Interface edits in a minibinder against catfish brain fatty acid-binding protein

The target is brain fatty acid-binding protein from Siluroidei.

Target sequence: MEAFFASWKTVKSENFDNYLKVIGLNDELRSVANVIKPVYTFSQEDDIVVFKTQTIVSEHEIRFTLGEEFDDKALDGRVCKTVITLDGDKLIQVQKWDSKEATEVREIQDGKLIMTLTCDEVTAVIICEKV

Starting binder sequence: SEEERLASILDALRFLIARTKDPEEKKELKRRYIDYLARYIVYILKFGSSGNPEKYFDLEGYSDEEKREFKRFLRRYLEEEGLEEYIYVLSNSQ

Computed backbone of the complex, before any changes:
Amino acid sequence: MEAFFASWKTVKSENFDNYLKVIGLNDELRSVANVIKPVYTFSQEDDIVVFKTQTIVSEHEIRFTLGEEFDDKALDGRVCKTVITLDGDKLIQVQKWDSKEATEVREIQDGKLIMTLTCDEVTAVIICEKV
Amino acid sequence: SEEERLASILDALRFLIARTKDPEEKKELKRRYIDYLARYIVYILKFGSSGNPEKYFDLEGYSDEEKREFKRFLRRYLEEEGLEEYIYVLSNSQ
Repeated sequence: MEAFFASWKTVKSENFDNYLKVIGLNDELRSVANVIKPVYTFSQEDDIVVFKTQTIVSEHEIRFTLGEEFDDKALDGRVCKTVITLDGDKLIQVQKWDSKEATEVREIQDGKLIMTLTCDEVTAVIICEKV
Repeated sequence: SEEERLASILDALRFLIARTKDPEEKKELKRRYIDYLARYIVYILKFGSSGNPEKYFDLEGYSDEEKREFKRFLRRYLEEEGLEEYIYVLSNSQ
């Protein structure tokens, strides 16, 4: 888990627009979402992991314990249940709402944060560099 | 078009900011830029984009105070158009 404790700036994405379509974002919202480059920050306070997302639009923070389900919002703003677990060197996030499930796998490769997002058989990759 | 008009204003301000040396004048130009950028984003969120908006979204070189002021402009204009829920969508993990 310690390898993730840093700030990570988005530098590249692959297939992200198709992922956003499957999630349910309209054309106008995707036109902005596709050009935003978030900064992600992981930190820890005792047993609580703090995950912050910063964009030019706004900031968002979640606080969680590994393996414990919590109330959250999916990317399209729908209320969901999220669980985040550590499987070896991979940080695995599963979100569930209605009949949908989205999985995000985070891993460190060559000092970069690689995020692989999957929903309805559509996979996107986001690559982040340490700030 | 309105998109083209806003983009032209942003282009002109980027040009002026890059060439302005006086700190107070540069600060005033940057404030105008972030105001128009917020308007441009709201326009795109209402009507879509046929241009290339990505280059305007880079606020590298802007202070934390200037970035916070941008977010205040953007929130205000989103609220005026009934699009305030888009703030949460655009700030979630992407």

All structures and binding changes described here are computational predictions, not experimental observations.

In round 1, the binder is edited by Pro53Tyr, Lys71Arg and Asn92Arg, and is predicted to bind more strongly. Loop residue Pro53 only grazes target Val35, whereas Tyr53 rests against it and hydrogen-bonds to the backbone of target Ser31. In helix 3, Arg71 adds hydrogen bonds to the target backbone at Thr55 and Ile56 and a salt bridge to target Glu59. In helix 4, Arg92 exchanges a hydrogen bond to target Ala74 for bonds to target His60 and Lys73 and a salt bridge to target Asp72. Both arginines plausibly suit their acidic neighbours, although no edit is isolated. This variant becomes the incumbent, the design on which further edits are made.

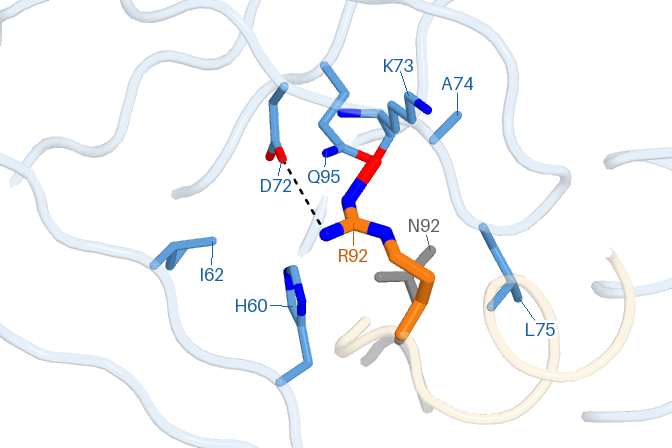
Asn92Arg near target His60, Asp72 and Lys73, with the old side chain in gray, the new in orange and target residues in blue. Only one of the repeated predictions is pictured each time, with dashes for its possible hydrogen bonds; the text follows the consensus of the predictions, so the two can differ.

Round 2 introduces Phe57His and Arg92Lys, and predicted affinity is severely compromised. The variant cannot be placed reliably on the target, so only the old contacts offer clues. Loop residue Phe57 lies against target Val32, Val35 and Ile56, a hydrophobic patch that probably suits polar histidine poorly. Lys92 keeps the charge of arginine but offers less scope for hydrogen bonding. Neither edit is kept.

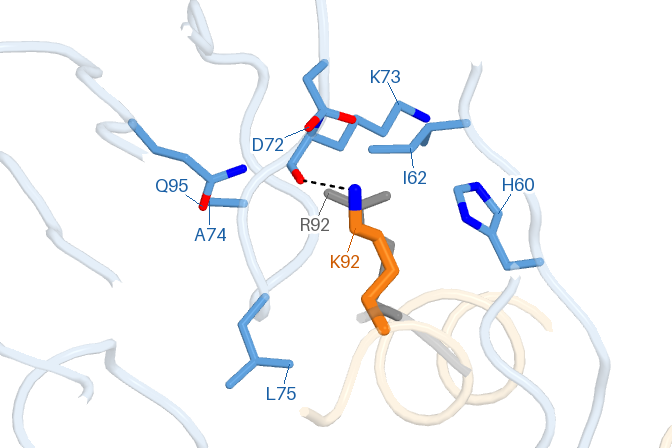
Arg92Lys near target His60, Asp72, Lys73 and Leu75.

Carrying Phe47Pro, Gly48Phe and Tyr86Met in round 3, the binder is expected to attach far less firmly, and the incumbent stands. No dependable complex emerges. Methionine lacks the hydroxyl with which Tyr86 can hydrogen-bond to target Asn26. Phe47 and Gly48 only skim target Glu28, but proline at the end of helix 2 and a bulky replacement for the loop glycine may distort the binder itself.

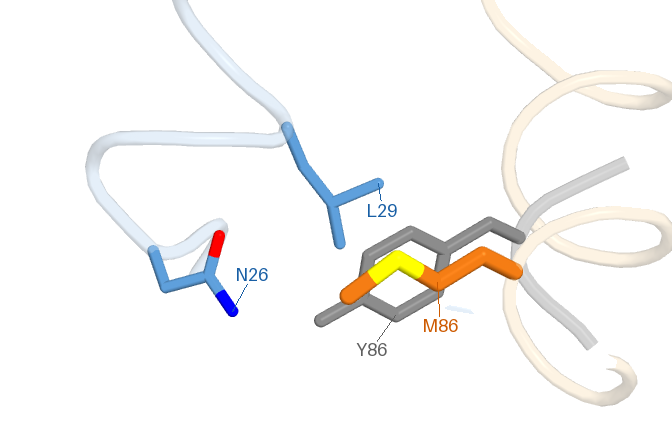
Tyr86Met beside target Asn26 and Leu29.

In round 4, the modelled grip of the Leu45Thr, Gly48Ser and Gln94Glu variant loosens sharply, and the edits are dropped. Its binding mode is uncertain. Leu45 in helix 2 covers target Leu29 and Val32, which the shorter, polar threonine probably does less well. Terminal Gln94 makes backbone hydrogen bonds with target Gln93 and Arg106, and the effect of an added negative charge there is unresolved.

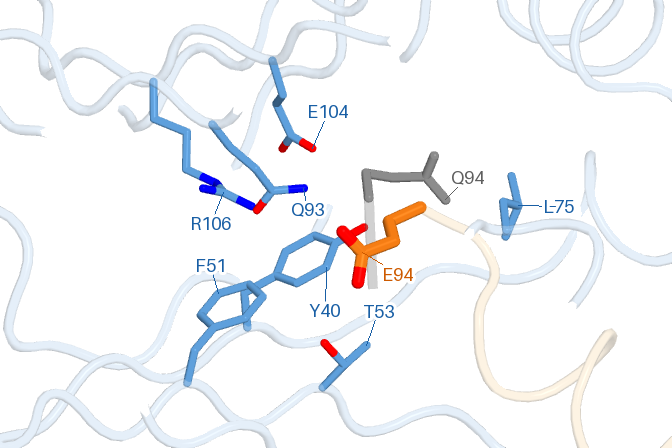
Gln94Glu, laid onto the incumbent's pose, near target Gln93, Glu104 and Arg106.

If the binder is edited by Lys67Ile and Gln94His, as in round 5, it is predicted to bind more strongly. Lys67 has no stable partner, and Ile67 only brushes target Ile56. His94 gives up the backbone hydrogen bonds of glutamine and settles against target Phe16, Leu117 and Ile126. A ring may suit these nonpolar surroundings, although the two edits are not separated. Binder Arg92 loses its packing against target Lys73 and Leu75, yet the variant becomes the incumbent.

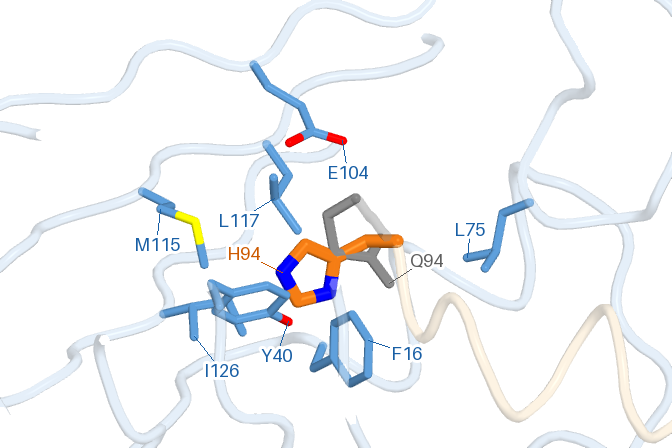
Gln94His among target Phe16, Leu117 and Ile126.

For Leu59Gln, Ile67Met and Tyr86Ile in round 6, computed affinity is greatly reduced, and the incumbent stays. The new contacts cannot be assigned with confidence. Glutamine puts a polar amide where Leu59 meets target Ile56, while Ile86 cannot reproduce the side-chain hydrogen bond to target Asn26. Either could contribute.

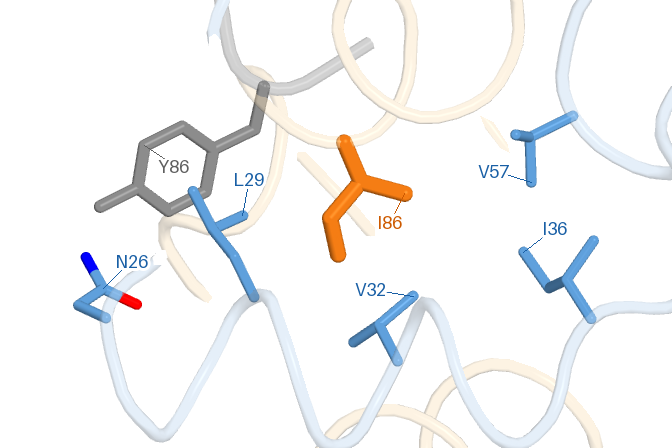
Tyr86Ile near target Asn26, Leu29 and Val32.

Carrying Tyr86Glu and Val89Ala in round 7, the binder is expected to attach with about equal firmness. Glu86 loses the hydrogen bond to target Asn26 but still lies against target Leu29, and the small Ala89 largely withdraws from target Leu25 and Leu29. New packing of binder Leu90 on target Val57 and binder His94 on target Leu75 may compensate. The tyrosine hydrogen bond thus appears dispensable in this setting. The incumbent is retained.

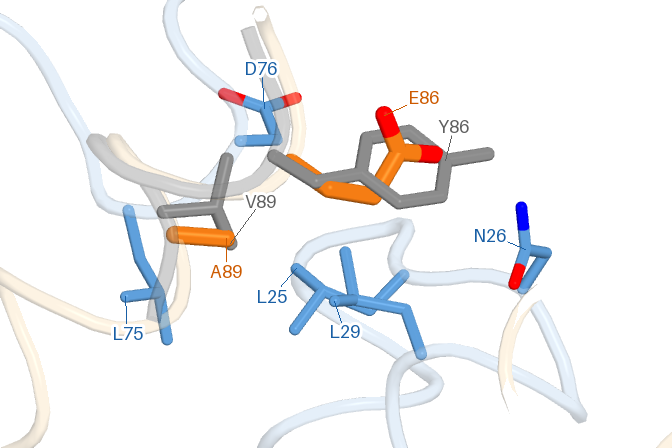
Val89Ala and Tyr86Glu beside target Leu25, Asn26 and Leu29.

In round 8, the predicted grip of the Lys46Arg and Glu54Leu variant loosens. Binder position 46 remains at the fringe of target Glu28. Leu54 preserves the contact with target Val35 but forfeits the salt bridge to target Lys37, which is the likelier cost. A new backbone hydrogen bond between binder Ser91 and target Ser58 does not make up the difference, and the edits are discarded.

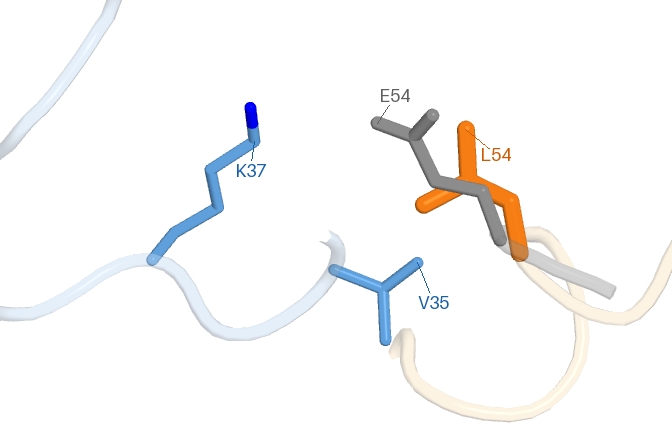
Glu54Leu beside target Val35 and Lys37.

Edited by Leu45Val, Phe47Tyr and Arg71Lys in round 9, the binder is predicted to bind much less strongly. No clear docking arrangement is found. Val45 may be too short to cover target Leu29 and Val32, and Lys71 lacks the guanidinium group that can engage target Glu59 and the nearby backbone together. The incumbent is unchanged.

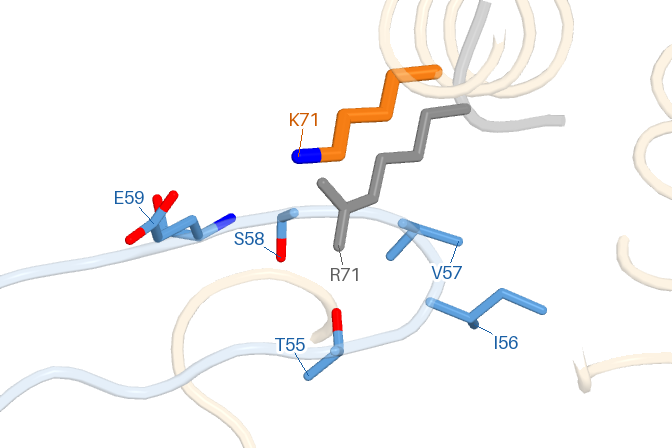
Arg71Lys along target Thr55 to Glu59.

For Arg71His, Ser93Gly and His94Phe in round 10, computed affinity is essentially unaltered. His71 loses the salt bridge to target Glu59 but hydrogen-bonds to the target backbone at Ile56 and Val57. Gly93 sheds only glancing contacts. Phe94 keeps the partners of histidine, adds target Tyr19 and Leu75, and makes a backbone hydrogen bond to target Arg106. Broader nonpolar contact may offset the lost charge pair, but the edits are not carried forward.

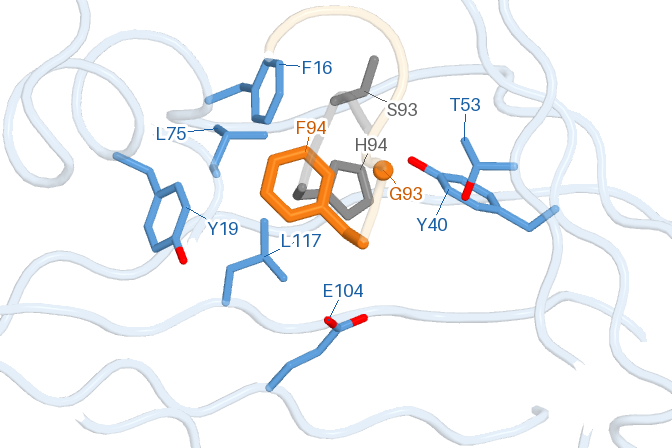
His94Phe and Ser93Gly near target Phe16, Tyr19, Leu75 and Leu117.

Carrying Phe57Ile, Arg71Lys and His94Lys in round 11, the binder is expected to attach far less firmly, and the variant is set aside. Its placement is unreliable. Ile57 is hydrophobic but may not span target Val32, Val35, Ile36 and Ile56 as the ring does. Lys94 brings a charge to a position with nonpolar partners, and the loss of Arg71 may add to the cost.

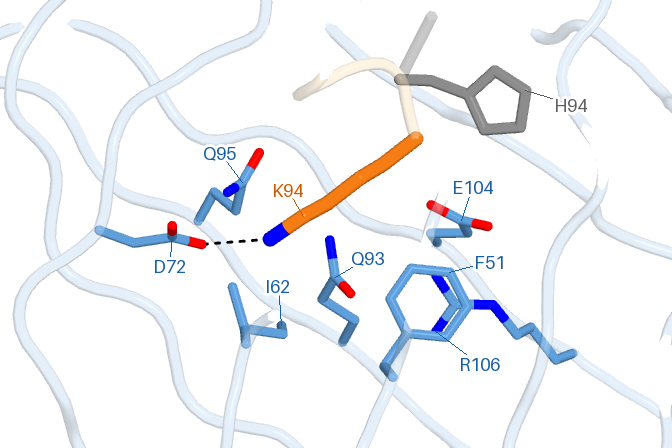
His94Lys near target Asp72, Gln93, Glu104 and Arg106.

In round 12, the modelled grip of the Ser49Pro, Leu78Ala and Ser91Lys variant tightens. Loop residue Pro49 meets target Ser31, where serine had no lasting contact, while binder position 78 has no steady partner before or after. The longer Lys91 keeps target Ser58 and reaches target His60, also forming a backbone hydrogen bond with it. Binder His94 shifts from target Leu117 toward target Ala33, Ile36 and Pro38, and contacts with target Lys73 are lost. The gain may reflect the added packing or a stiffer loop. All three edits enter the incumbent.

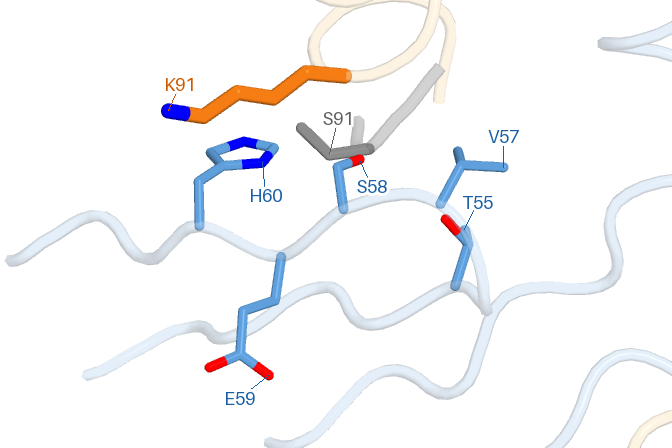
Ser91Lys beside target Ser58, Glu59 and His60.

If edited by Phe47Tyr and Phe70Met in round 13, the binder is predicted to bind about as strongly. Tyr47 remains marginal to target Glu28. Phe70 in helix 3 leans on target Ile56 and Val57, whereas Met70 scarcely reaches the former. Binder Ile67 now closes on target Ile56 and may partly replace the ring. The incumbent stays.

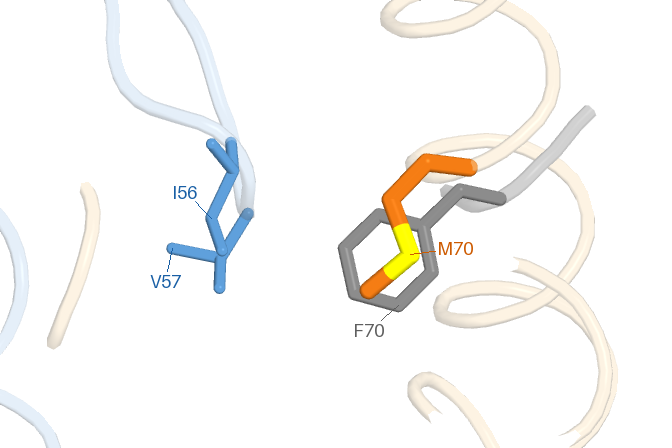
Phe70Met beside target Ile56 and Val57.

For Ile41Ala, Phe47His and Leu90Met in round 14, predicted affinity is severely compromised, and none is kept. There is no trustworthy model of the complex. In the incumbent, Ile41 and Leu90 converge on target Val32, with the leucine also covering target Leu29 and Ala33. Truncating one and making the other more flexible may loosen the fit around this target helix.

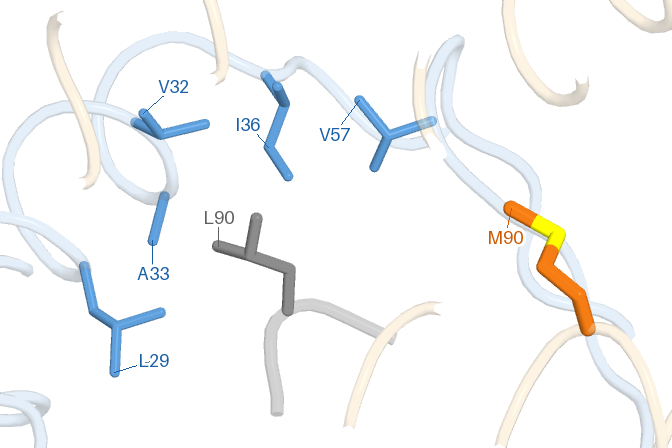
Leu90Met, laid onto the incumbent's pose, near target Leu29, Val32 and Ala33.

Carrying Leu45Phe, Tyr86Met and His94Asn in round 15, the binder is expected to attach much less firmly. Phe45 loses target Leu29, and binder Ile41 and Ile44 both leave target Val32, suggesting that the larger ring displaces helix 2. Met86 lacks the hydrogen bond to target Asn26. Asn94 gains one to target Glu104 but abandons target Phe16, Ala33, Ile36 and Pro38. The broad loss of nonpolar contact plausibly explains the result, and the incumbent stands.

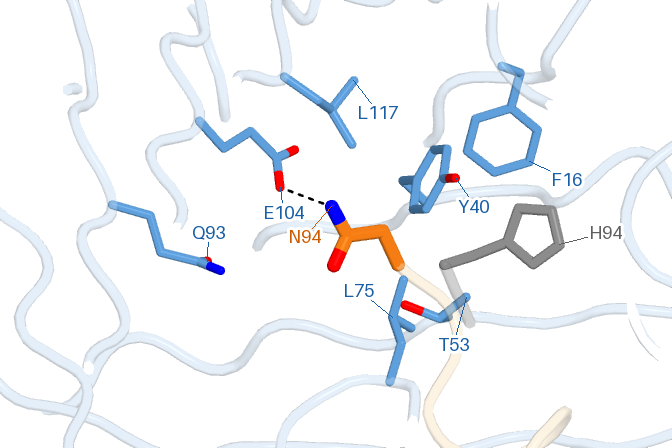
His94Asn near target Phe16, Tyr40 and Glu104.

In round 16, the computed grip of the Tyr53Trp, Phe57Lys and Arg71Tyr variant loosens greatly, and the edits are rejected. Its orientation on the target is undetermined. Trp53 lacks the tyrosine hydroxyl suited to bonding with target Ser31, Lys57 would bring charge into the hydrophobic patch, and Tyr71 cannot form a salt bridge with target Glu59.

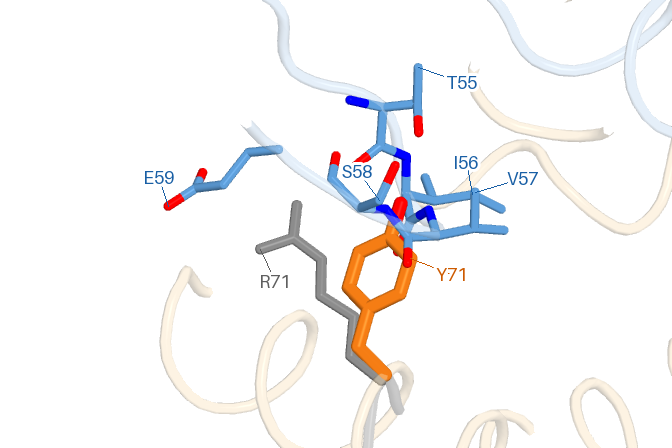
Arg71Tyr, laid onto the incumbent's pose, along target Thr55 to Glu59.

Edited by Phe47Tyr, Arg71Asn and Ile87Leu in round 17, the binder is predicted to bind far less strongly. The model settles on no convincing complex. Phe47Tyr is tolerated in round 13, and Ile87 only grazes target Val57. Suspicion therefore falls on the short, neutral Asn71, which cannot pair charges with target Glu59, although the edit is not tested alone. The incumbent is kept.

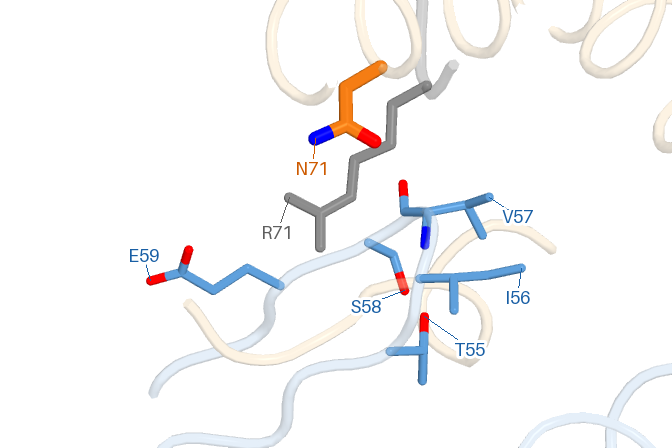
Arg71Asn along target Thr55 to Glu59.

For Ile67Met, Arg71Asn and Lys91Arg in round 18, expected affinity falls steeply, and the incumbent remains. The bound geometry is again doubtful. The recurrence of Asn71 strengthens the case against it, but Arg91 could also disturb the contacts that lysine makes with target Ser58 and His60.

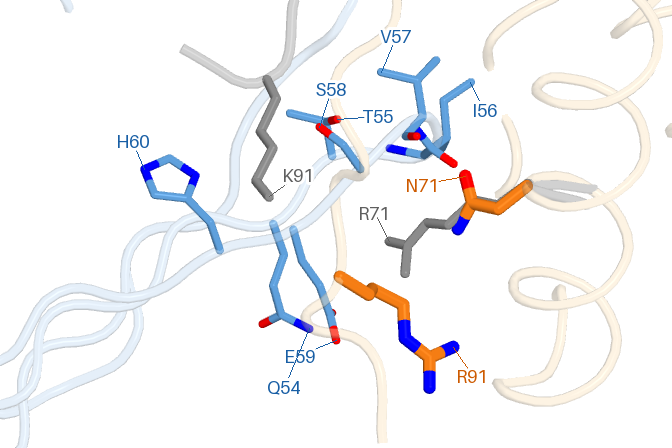
Arg71Asn and Lys91Arg, laid onto the incumbent's pose, along target Gln54 to His60.

Carrying Phe70Met, Leu74Gln and Tyr86Ser in round 19, the binder is predicted to attach far less firmly, and the edits are dropped. No reliable contacts can be read. Because Phe70Met is tolerated in round 13, the likelier causes are polar Gln74, where leucine meets target Val57, and small Ser86, where tyrosine covers target Leu29.

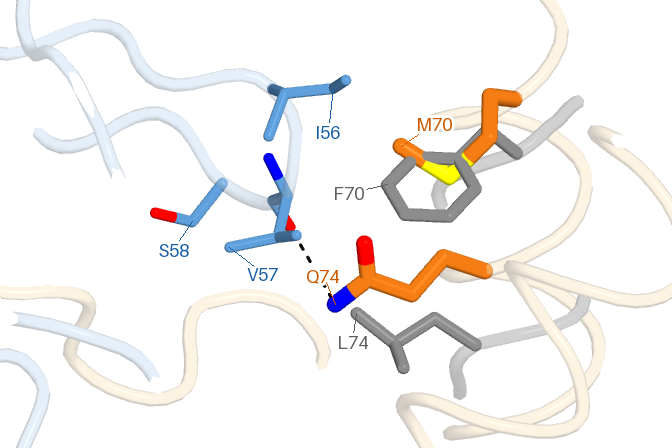
Phe70Met and Leu74Gln beside target Ile56, Val57 and Ser58.

The best design overall is the incumbent from round 12, which is predicted to bind far more strongly than the start. It carries Ser49Pro, Pro53Tyr, Lys67Ile, Lys71Arg, Leu78Ala, Ser91Lys, Asn92Arg and Gln94His.

Final binder sequence: SEEERLASILDALRFLIARTKDPEEKKELKRRYIDYLARYIVYILKFGPSGNYEKYFDLEGYSDEEIREFRRFLRRYAEEEGLEEYIYVLKRSH

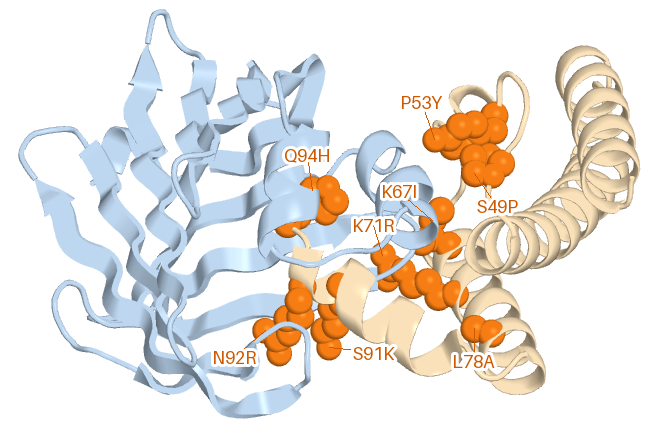
The final complex, with the target in pale blue, the binder in pale orange and side chains that differ from the start as orange spheres.

The predictions favor close hydrophobic coverage of two target surfaces, although every positional preference is inferred from combined edits. Binder Ile41, Ile44, Leu45 and Leu90 supply aliphatic side chains around target Leu29 and Val32. Binder Leu59, Phe70 and Leu74 cover target Ile56 and Val57, and the aromatic ring of binder Phe57 bridges the two surfaces. Around this core, the predictions favor arginines at binder positions 71 and 92 opposite target Glu59 and Asp72, a hydrogen-bonding tyrosine at 53, glutamate at 54, proline at 49, lysine at 91, and a ring at 94 near target Phe16. Binder Tyr47, Met70, His71, Glu86 and Ala89 are tolerated in particular combinations. The predictions disfavor replacing binder Phe57, shrinking or enlarging Leu45, placing asparagine at 71, and introducing polar or charged side chains into the hydrophobic core of the interface.